Side-chain changes in a minibinder against a Negativicutes AAA domain

An arginine on one of the target's helices offers a binder both a charged tip and a long, greasy stem to lean against. Nearby lie a hydrophobic patch and a run of glutamates. The target is an ATPase dynein-related AAA domain-containing protein from Negativicutes, possibly a single domain of it, and the binder is a 75-residue miniprotein that meets it with two helices and the loop between them. All structures and binding outcomes here are computed, not measured at the bench.

Target sequence: MPVTVQRVVETIREVEQGIEKLLLLVGGPGSGKSKVMRELAALQGWEYLDCRELMTEELLELVPKARAQEAPAIAGRVLGAKQAEVILLDGIQVLFAPVMHLEPLDLLRQLSQKFCIIAAWPGEVAGGKLVLAQTGRATPREYPLDRIRTIELD

Starting binder: MNLTDEQQEQWEELQRLIQQATSLLELIIFSLENPSEDTSPLSKRKFRQYIMRLVRKKIQKIREIRELARIMGAQ

Each mutant is compared with the baseline, the best design up to that point. Mutations are always in the binder.

Given R53→D, the model would expect essentially unaltered binding. The arginine, in the second helix, forms a salt bridge with target E57, whereas aspartate makes no lasting contact. Binder F47 and Y50 pick up packing against target R52 and M55, which may offset the loss. The baseline stays.

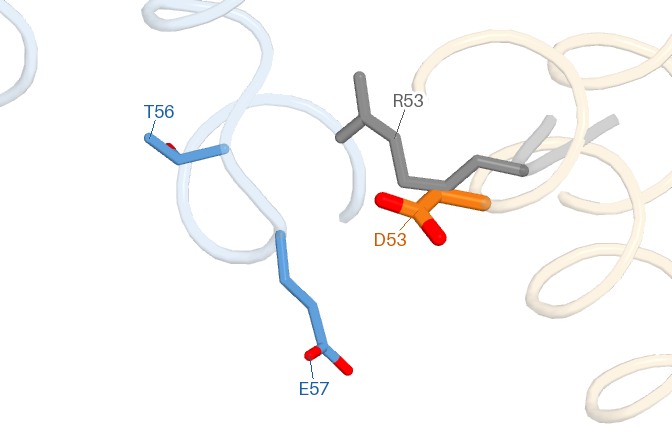
R53→D near target T56 and E57, with the old side chain in gray, the new one in orange and target residues in blue. Throughout, dashed lines are the polar contacts of just the one model drawn; a bond that most other predictions lack is treated as absent in the text.

When L27→I is introduced, predicted binding is weakened. This first-helix leucine rests against target T56, V94, V99 and M100. Isoleucine keeps V99 and M100 and reaches M55, but loses T56 and V94. Branching close to the backbone probably fits this patch less well, and leucine is retained.

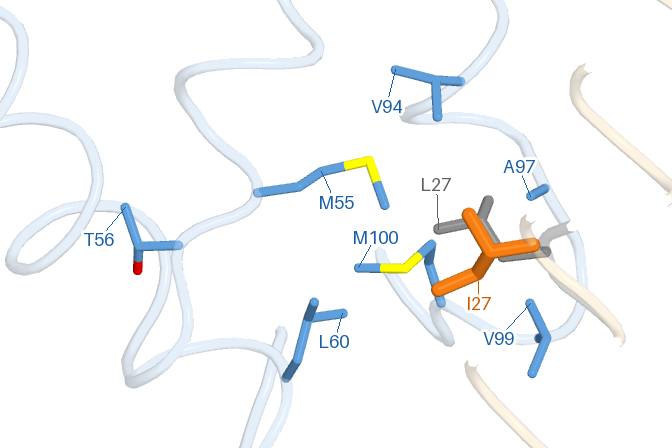
L27→I among target M55, T56, V94, V99 and M100.

In the E37→I mutant, the modelled interaction is preserved. The loop glutamate lies against target P29 and pairs with K33, while isoleucine only grazes target R52. A new backbone hydrogen bond from binder P35 to that arginine may compensate for the missing salt bridge. The mutation is not kept.

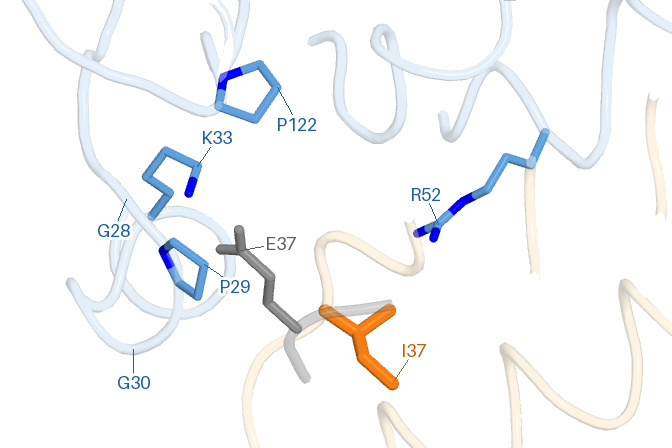
E37→I with target P29, K33 and R52.

Given Y50→S, the model would expect diminished binding. The tyrosine, in the second helix, lies against target R52, and serine merely brushes target R52 and E53. A broad ring can cover an arginine in a way that so short a side chain cannot, which likely explains the loss. Tyrosine stays.

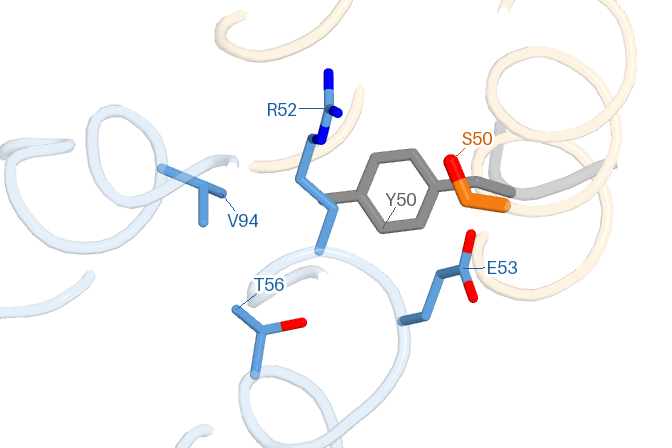
Y50→S beside target R52 and E53.

With K57→F, predicted binding improves. The second-helix lysine gives up its salt bridge to target E61, and phenylalanine settles against target E57, L60 and E61. Binder F47, Y50 and R53 also gain contacts around target R52 and M55, though a few others lapse. Covering the leucine and the glutamate stems seems worth more than an exposed ion pair. This mutant becomes the baseline.

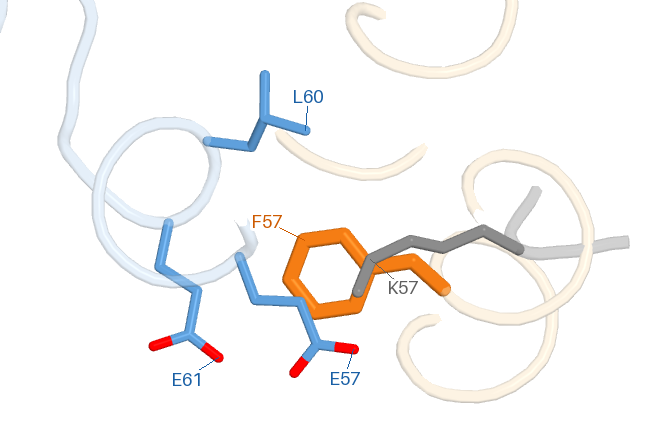
K57→F with target E57, L60 and E61.

In the S31→L mutant, the computed interaction is greatly weakened. The first-helix serine hardly reaches target V94, and leucine sits directly against it. However, binder Y50 loses target M55, and binder R53 loses its hydrogen bonds to the backbone of target R52 and M55. The added bulk may push the second helix out of place, so serine remains.

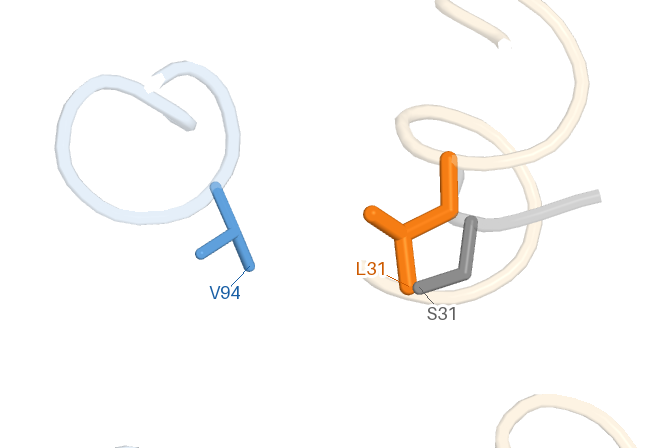
S31→L next to target V94.

Given F30→Y, the model would expect about the same binding. Both rings, on the first helix, lie against target Q93, A97 and P98, and tyrosine adds a hydrogen bond to the Q93 backbone. That bond may only repay the cost of taking the hydroxyl out of water. The baseline is unchanged.

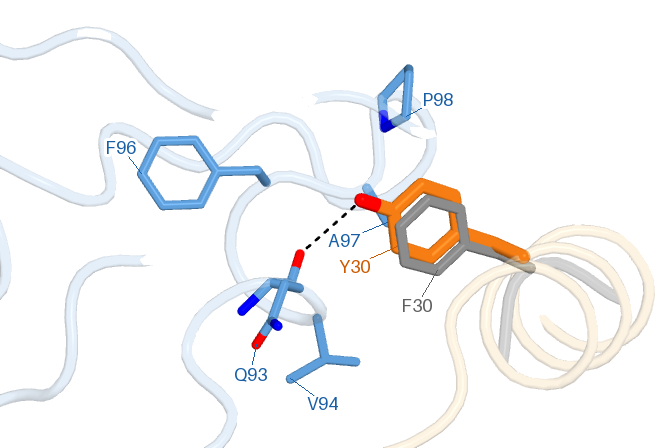
F30→Y with target Q93, A97 and P98.

When F47→L is introduced, predicted binding falls sharply. The second-helix phenylalanine rests on target R52, but the leucine mutant cannot be placed reliably, so its contacts are unknown. A flat aromatic face against the arginine may be what matters, and phenylalanine is retained.

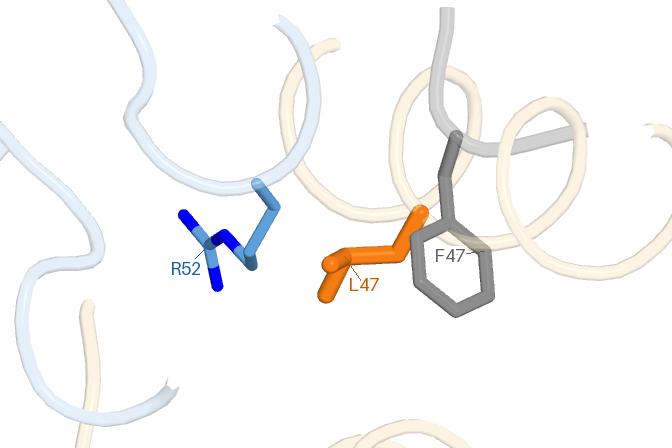
F47→L beside target R52.

In the L27→F mutant, the modelled interaction holds steady. In the current baseline, leucine contacts target V99 and M100; phenylalanine leaves V99 and spreads across M55, L60, V94, A97 and M100. Binder R53 meanwhile loses its hydrogen bonds to the target backbone, so gains and losses may cancel. Leucine stays.

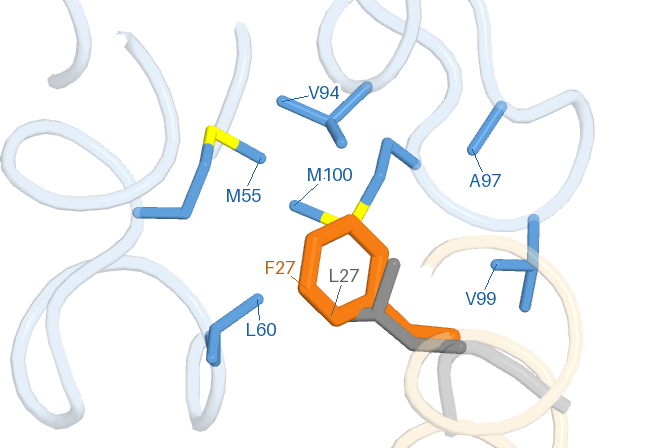
L27→F among target M55, L60, V94, A97, V99 and M100.

Given S36→A, the model would expect no real change in binding. Serine and alanine at this loop position both only skim target R52, suggesting that the hydroxyl contributes little. The mutation is not carried forward.

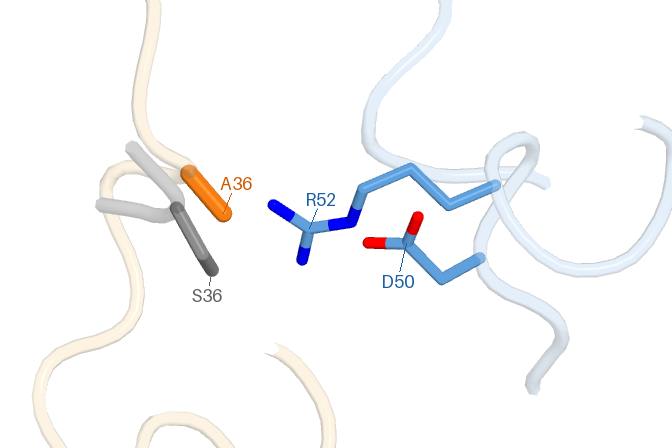
S36→A near target D50 and R52.

With Y50→L, predicted binding is much weaker. Tyrosine now contacts target R52 and M55, whereas leucine lies against target D50, R52 and E53. Binder K46 gains a salt bridge with target E53, but binder F30 loses target P98 and binder F57 loses target E61. Together with the serine result, this suggests a need for the aromatic ring, which greasiness alone cannot meet. Tyrosine is kept.

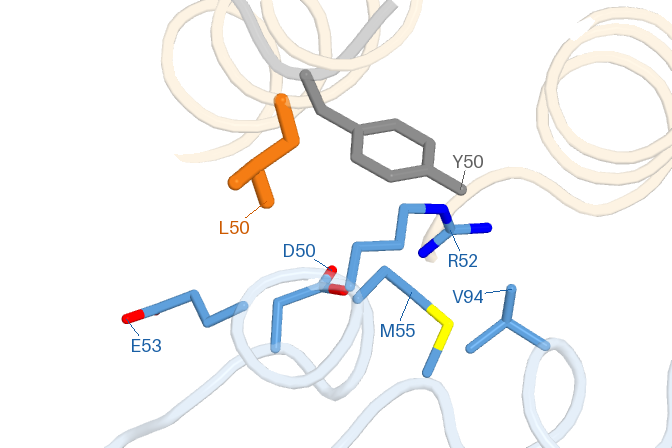
Y50→L with target D50, R52, E53 and M55.

In the E37→R mutant, the computed interaction is weakened. The salt bridge to target K33 disappears, and arginine makes only glancing contact with target P29 and T135. Since neutral isoleucine is tolerated in the starting design, a positive charge near the lysine may be the greater problem. The baseline stands.

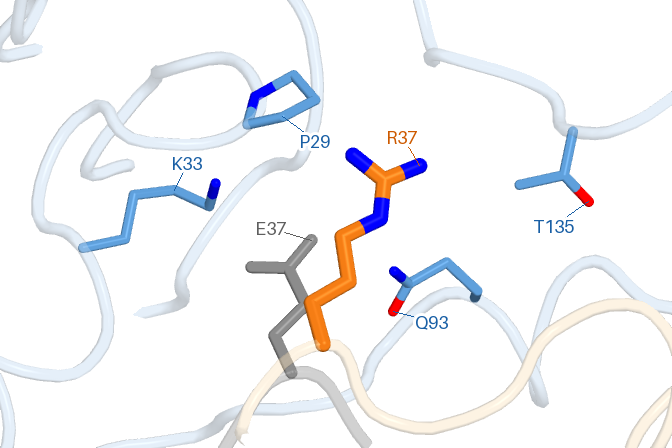
E37→R with target P29, K33 and T135.

Given E37→K, the model would expect diminished binding. Lysine also forfeits the pairing with target K33 and finds no stable partner. This fits the idea of charge repulsion, and glutamate remains.

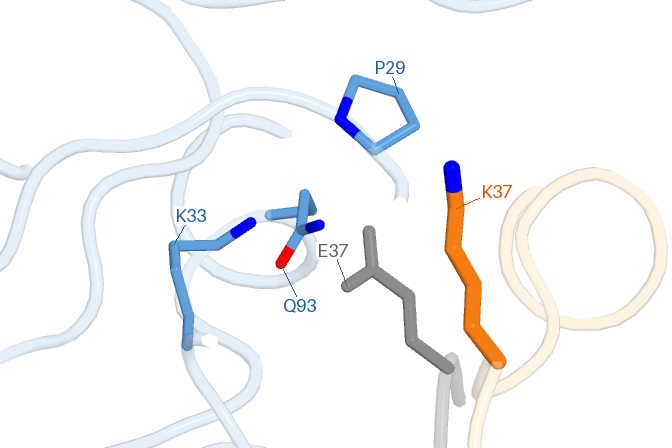
E37→K near target P29 and K33.

When S36→P is introduced, predicted binding is improved. Where serine just grazes target R52, the proline ring sits against it. Proline also restricts the backbone and may hold the loop in a suitable shape, which the alanine tried here would do less well. The mutation joins K57→F in the baseline.

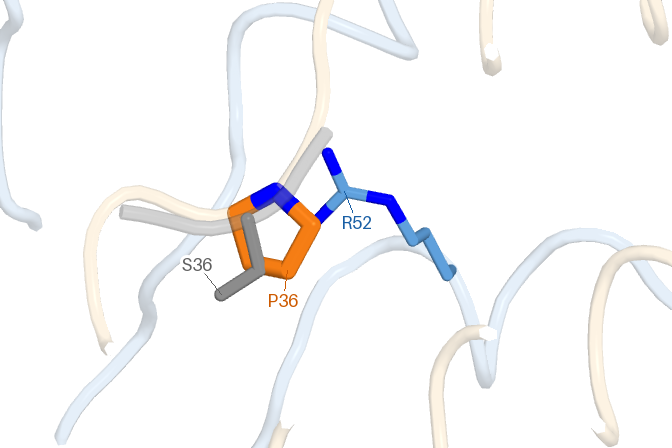
S36→P beside target R52.

In the F30→W mutant, the modelled interaction is strengthened. Tryptophan keeps target Q93 and A97 and trades P98 for V94. Binder Q20 and K61 gain packing against target E61, and binder L24 against target L60. The larger ring probably fills this site and seats the helices better than phenylalanine or tyrosine. The baseline takes on this mutation.

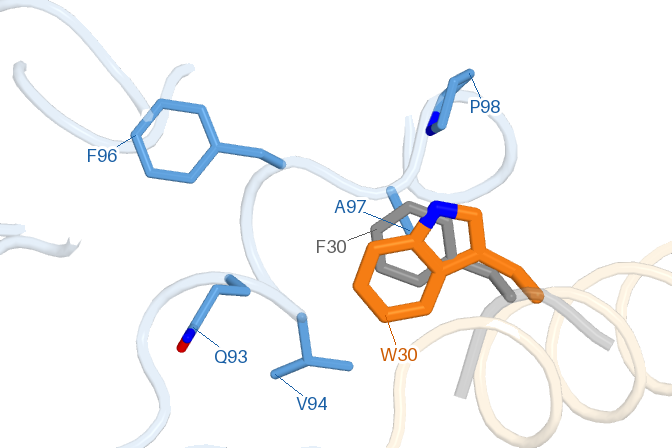
F30→W with target Q93, V94, A97 and P98.

Given L27→M, the model would expect weaker binding. Methionine keeps leucine's contacts in this baseline, target L60, V99 and M100, and adds V94 and A97. Although the first helix gains contacts, binder N34 and F47 lose target R52, and binder Y50 loses target M55. As with phenylalanine, a wider reach here seems to come at a cost around that arginine. Leucine is retained.

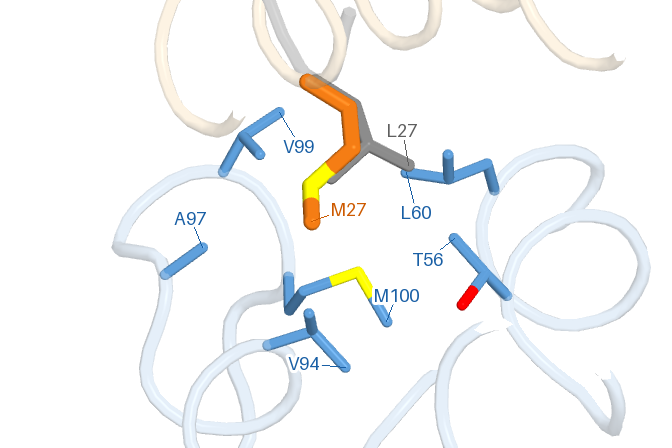
L27→M among target L60, V94, A97, V99 and M100.

The best design overall is F30→W/S36→P/K57→F. It is predicted to bind far better than the starting design, and its interface is modelled with confidence.

Final binder: MNLTDEQQEQWEELQRLIQQATSLLELIIWSLENPPEDTSPLSKRKFRQYIMRLVRFKIQKIREIRELARIMGAQ

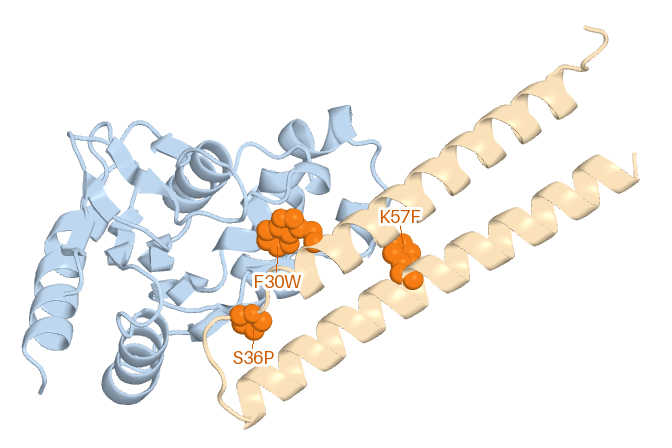
The final complex, with the target in pale blue, the binder in pale orange and the side chains that differ from the start as orange spheres.

The predictions favor a binder that surrounds target R52 with rings: aromatic side chains at binder positions 47 and 50 and proline at 36, accompanied by hydrogen bonds from binder N34 and R53 to the target backbone. On the hydrophobic patch, they favor tryptophan at 30 against target Q93, V94 and A97, and leucine at 27 against target L60, V99 and M100, where phenylalanine is also tolerated. At binder position 57, they prefer phenylalanine over target L60 and its neighboring glutamates to a charge-matched lysine.

Salt bridges from binder E37, D38 and K61 to target K33, R38 and E61, respectively, complete the modelled interface, though position 37 can also be neutral. The predictions disfavor a positive charge at binder position 37, leucine in place of the small serine at 31, isoleucine or methionine at 27, and loss of the aromatic ring at 47 or 50. Extra local contacts appear to bring no benefit when they loosen the binder's hold around target R52 and M55.